Residue replacements in a nanobody against an archease domain-containing protein

Target, an archease domain-containing protein from Nitrososphaerota: MRLSYRILDHATDAIVEVRAGSLDEAFTAAGRAVAEITLDTGSVKEIEEREITASGEDLHYLLFNWLEEVIYQIITGGFAISRISAKISGDKRTVRASTFGEPIDLERHGFHVEIKAPTFHEMEIDESDGVRLRFLLDL

Starting nanobody, numbered sequentially along the chain: DVQLQESGGGLVQAGGSLRLSCAASGSVDDFLSIGWWRQAPGKEREFVARIIYNEGANLADSVKGRFTISIDSAENTLALQMNRLKPEDTAVYYCFAREDGKYWGQGTQVTVSS

All structures and outcomes were computed, not measured, with each change judged by how a prediction model rated the interface.

1. S33Y+N58T+R98P in the nanobody was predicted to be strongly deleterious. In the starting design, S33 hydrogen-bonded to target E49 and lay against target F100, R98 formed salt bridges with target E49 and E51, and N58 only grazed the surface. The mutant could not be placed reliably. A bulky tyrosine or a backbone-constraining proline might have disturbed the fit, but neither was tested alone.

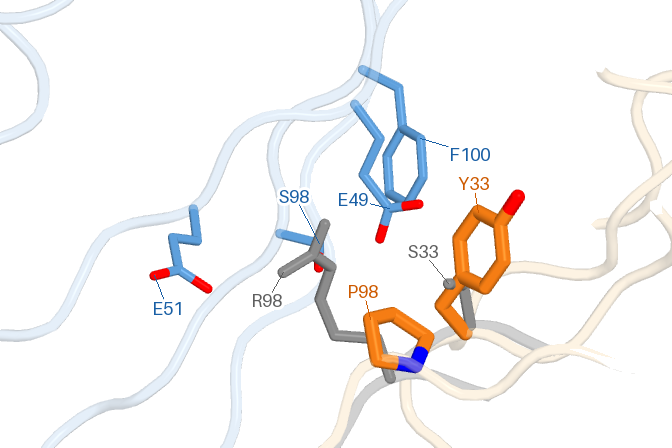
R98P and S33Y overlaid on the earlier pose, with old side chains gray, new ones orange, and target E49, E51, S98 and F100 blue. Each close-up shows one of several predicted models, with close polar atoms joined by dashes; only those that persist from model to model count as bonds in the text.

2. E55W gave a large predicted loss against the starting design. Binder E55 had rested against target R83 and hydrogen-bonded to it through the backbone. Tryptophan removed a negative charge beside that arginine and added bulk, but with no dependable pose the cause remained uncertain.

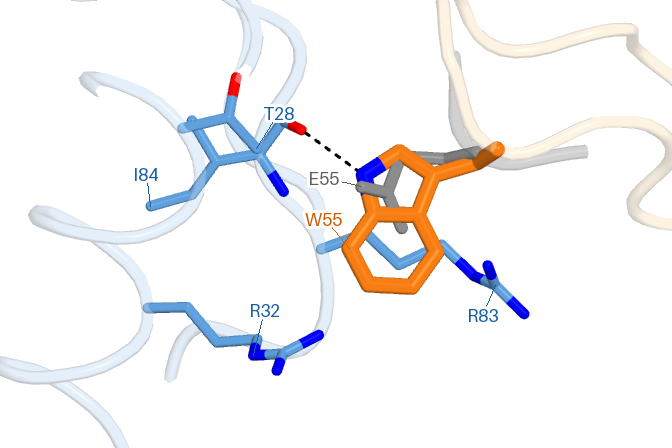
E55W beside target T28, R32, R83 and I84.

3. S33N+Y53F+A57Y was predicted to be neutral and was not kept. N33 retained the hydrogen bond to target E49 and added one to target S98. F53, lacking the hydroxyl, lost the bond to target D24 but gained a backbone bond to target S85, while binder L32 lost its own. Y57 gave up the backbone bond to target R83. Gains and losses may have cancelled.

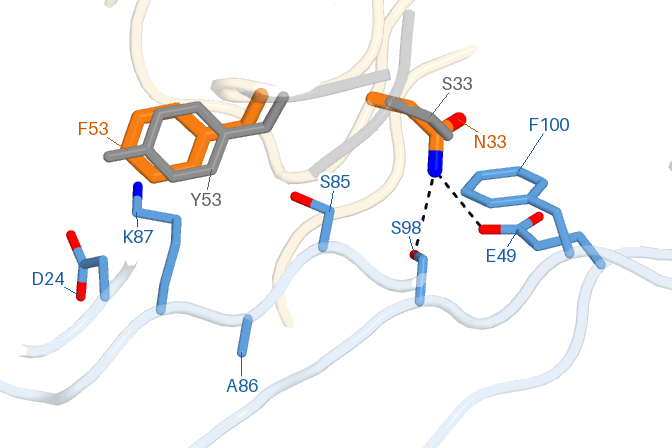
Y53F and S33N with target D24, E49, S85, K87 and S98.

4. L32N+Y53L+E55W was predicted to bind far more weakly than the starting design, and no clear binding mode emerged. Binder L32 had covered target strand residues S85, A86, K87, R96 and A97, while Y53 hydrogen-bonded to target D24. Asparagine offered less nonpolar surface and leucine no hydroxyl, although E55W alone had already produced a large predicted loss.

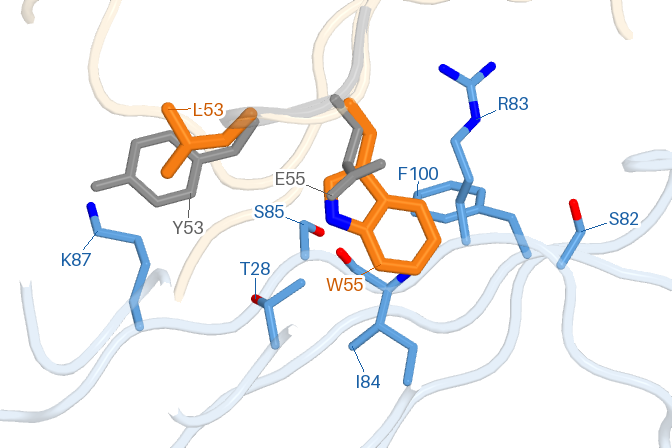
E55W and Y53L overlaid on the earlier pose near target R83, S85 and K87.

5. A57P was predicted to be beneficial and became the best design so far. Binder P57 made the same backbone hydrogen bond to target R83 as alanine had, so that contact did not explain the gain. Proline restricts backbone rotation and may have steadied the CDR2 loop in a suitable shape.

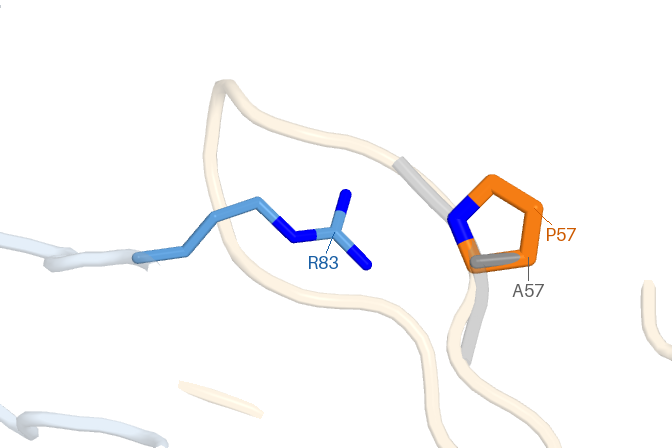
A57P next to target R83.

6. V28I+N58R+R98L was far inferior by the score to the A57P design. There, binder V28 had no stable target contact, N58 leaned on target E46, and R98 formed a salt bridge with target E51. The replacements removed that bridge's positive charge and added one at position 58, but the mutant's placement was too uncertain to separate their effects.

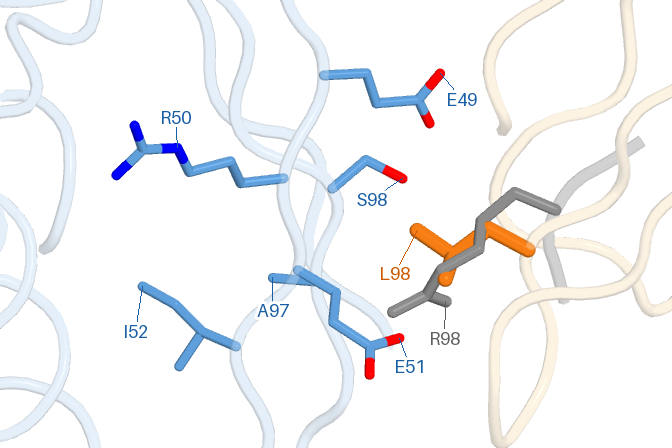
R98L among target E49, E51 and S98.

7. F31D+S33F+I52V had much lower predicted affinity and no trustworthy pose. Phenylalanine could not supply the hydrogen bond from binder S33 to target E49, and valine shortened a side chain that had touched target R83 and F100. Binder F31 had made no lasting contact. As in mutant 1, an aromatic ring at position 33 may have been too large.

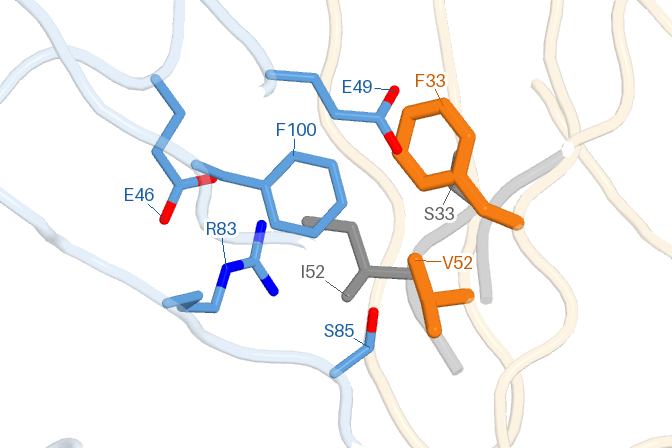
S33F and I52V superimposed on the earlier pose, with target E49, R83 and F100.

8. E55W, now on the A57P background, was again predicted to be strongly deleterious. Here binder E55 had a salt bridge to target R32 as well as its contacts with target R83. Losing that charge pair may have gone uncompensated in this setting, though the mutant could not be positioned with confidence.

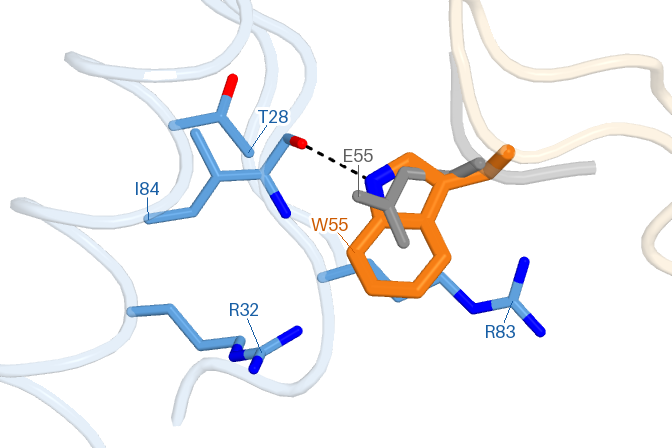
E55W with target T28, R32, R83 and I84.

9. N58E produced a large predicted loss. Binder N58 had sat against target E46, so glutamate could have brought like charges together in this arrangement of the loop. Without a reliable complex, that repulsion remained an inference.

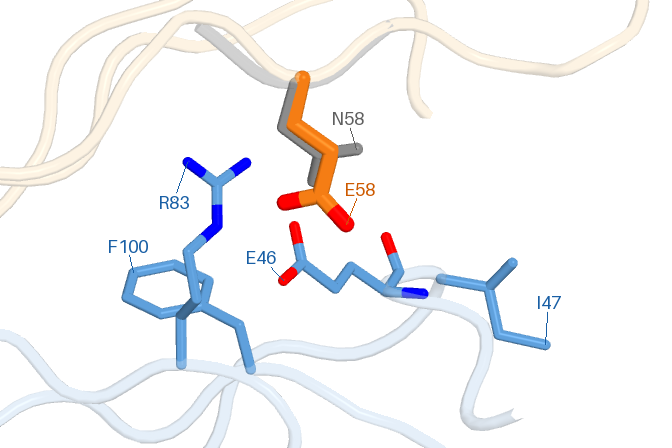
N58E overlaid on the earlier pose near target E46, R83 and F100.

10. R98L was predicted to bind more weakly than the best design so far. Leucine lay against target E49, E51 and S98 but could not replace the salt bridge to E51. Elsewhere, binder L32 lost its hold on target S85 and A86, while binder R50 and E55 gained salt bridges to target E46 and R83, respectively. These gains apparently fell short of compensating.

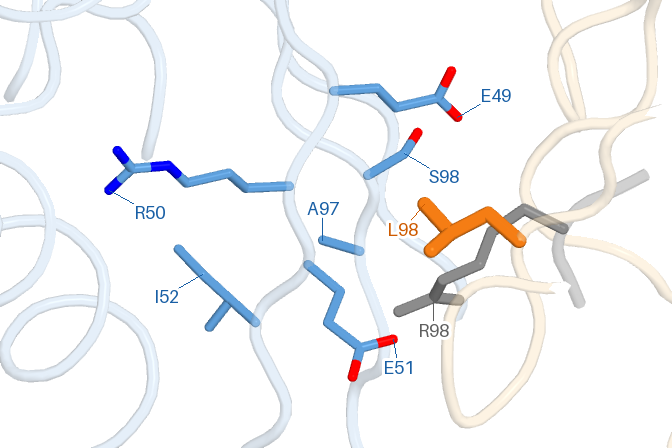
R98L facing target E49, E51 and S98.

11. L32T+E55M+E99W was predicted to be highly deleterious, leaving the binding geometry unresolved. Threonine shortened binder L32, which had spanned the target strands, and methionine removed the charge paired with target R32. Tryptophan added bulk where binder E99 had made a backbone hydrogen bond to target R96. Any of these could have contributed.

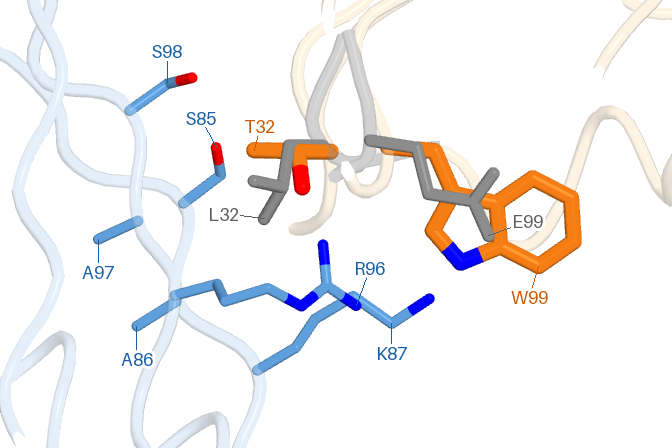
L32T and E99W mapped onto the earlier pose, with target S85, K87 and R96.

12. N58K sharply lowered predicted affinity, and no convincing pose was found. Lysine might have been expected to complement target E46, which binder N58 had touched. Both charges had now fared poorly on this background, suggesting that side-chain length or local geometry mattered beyond simple charge matching.

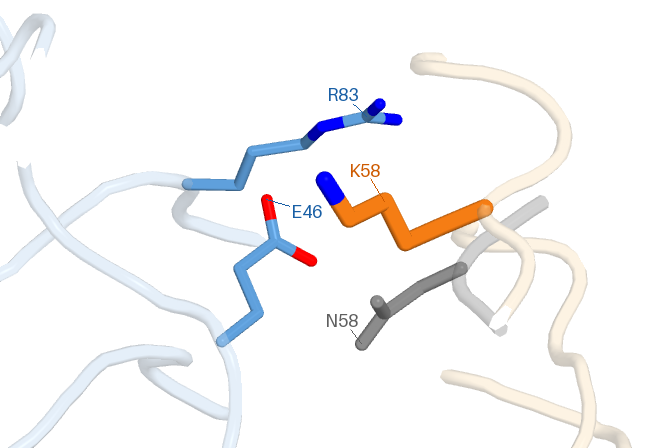
N58K near target E46 and R83.

13. I34M+I52V+N58E was far inferior by the score, so the A57P design remained the best so far. Binder I34 had no persistent target contact, I52 had touched target R83 and F100, and N58 had met target E46. The mutant's placement was uncertain, and N58E, already a large predicted loss alone, may have been sufficient to explain the result.

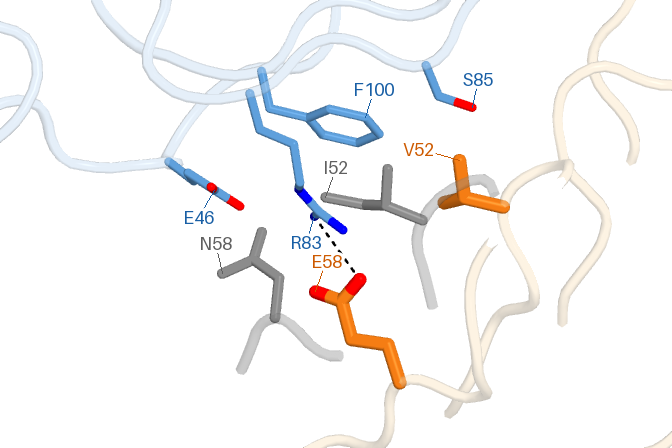
I52V and N58E with target E46, R83, S85 and F100.

14. E55W+R98L+D100G gave a predicted gain and was carried forward. W55 lay against target R83 and S85 and hydrogen-bonded to the backbone of target I84, while L98 contacted target E51 and S98. Binder D100 had only brushed target R96, whereas G100 made a backbone hydrogen bond to target E51. Binder Y53 also took over from L32 the backbone bond to target S85. E55W and R98L had each been predicted losses alone, so the benefit depended on the combination. Glycine may have let CDR3 approach the acidic strand by removing a negative charge and freeing the backbone, but it was never tested separately.

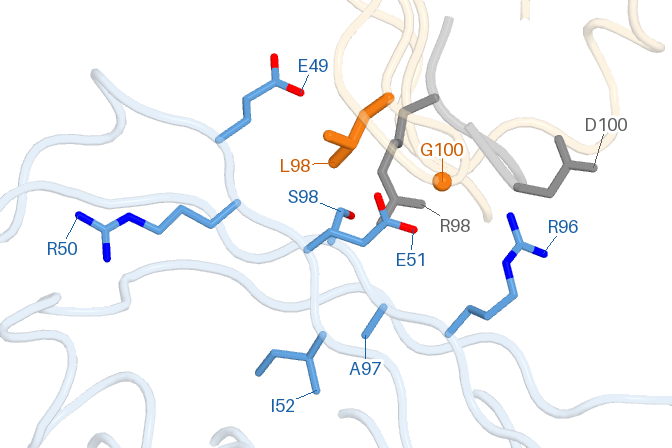
R98L and D100G alongside target E49, E51, R96 and S98.

15. I34T+I52V+N58E was predicted to bind more tightly than mutant 14 and became the best design so far. E58 formed a salt bridge with target R83, V52 kept the contact with target F100, and T34 made no consistent contact. Binder W55 reached target F100 and L98 reached target E49. In exchange, hydrogen bonds to target K87 and I84 disappeared, and binder R50 lost its bridge to target E49 and sat near the like charge of target R83. The contrast with mutant 13 could have reflected threonine at position 34, the newly inherited replacements, or both.

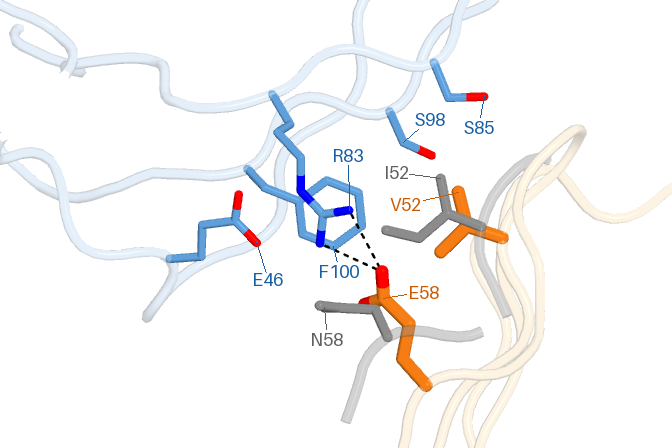
I52V and N58E among target E46, R83, S98 and F100.

16. Y53Q+L98R+G100S brought a large predicted loss relative to mutant 15, with no well-defined complex. Glutamine removed the ring that had lain against target D24, A86 and K87. Serine may have hindered the backbone approach of binder G100 to target E51, and arginine may no longer have fitted at position 98, but these effects were not separated.

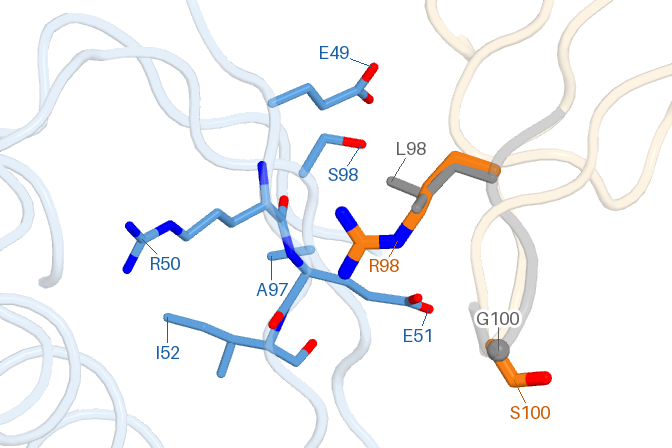
L98R and G100S overlaid on the earlier pose by target E49, E51 and S98.

17. L98Q was predicted to bind much more weakly and was discarded. Glutamine still touched target E49 and E51, and added hydrogen bonds to target E49, S98 and the backbone of target R50. However, binder W55 lost contact with target S85 and F100, and binder E58 came near the like charge of target E46. The new bonds apparently did not repay those changes or the cost of stripping water from an amide.

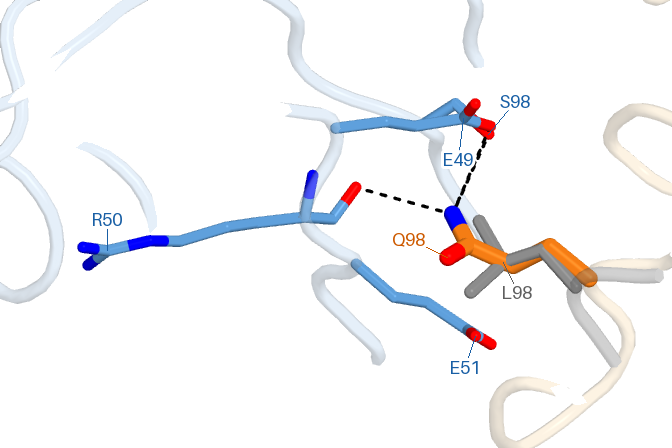
L98Q with target E49, R50, E51 and S98.

The best design overall was mutant 15, which carried I34T+I52V+E55W+A57P+N58E+R98L+D100G and was predicted to bind far more tightly than the start, with a confidently modelled interface.

Its sequence: DVQLQESGGGLVQAGGSLRLSCAASGSVDDFLSTGWWRQAPGKEREFVARIVYNWGPELADSVKGRFTISIDSAENTLALQMNRLKPEDTAVYYCFALEGGKYWGQGTQVTVSS

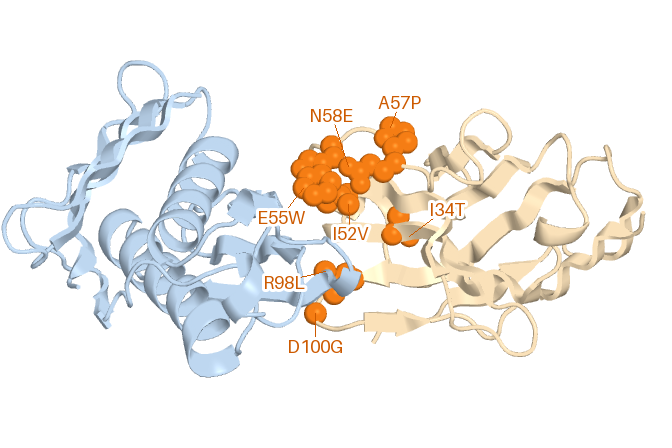
The final complex, with the target pale blue, the binder pale orange and side chains that differ from the start as orange spheres.

The predictions favored a binder that covered the target's strands with nonpolar and aromatic side chains: L32 against target E51, R96 and A97, V52 and W55 around target F100, Y53 against target D24 and K87, and L98 across target E49, E51 and S98. Polar contacts completed the fit. The binder's small S33 bonded to target E49, the backbone of G100 and G101 met target E51, and binder R50, E58 and E99 paired with target E46, R83 and R96, respectively. Proline at binder position 57 was the only replacement predicted to help when tested alone.

The predictions disfavored glutamine in place of binder L98 and lysine at 58. Less certainly, because other replacements accompanied them, they disfavored aromatic rings at 33, polar residues at 32 and loss of the ring at 53. W55, E58 and L98 were favored only in combination, so the predictions argued against introducing any of them without its accompanying replacements.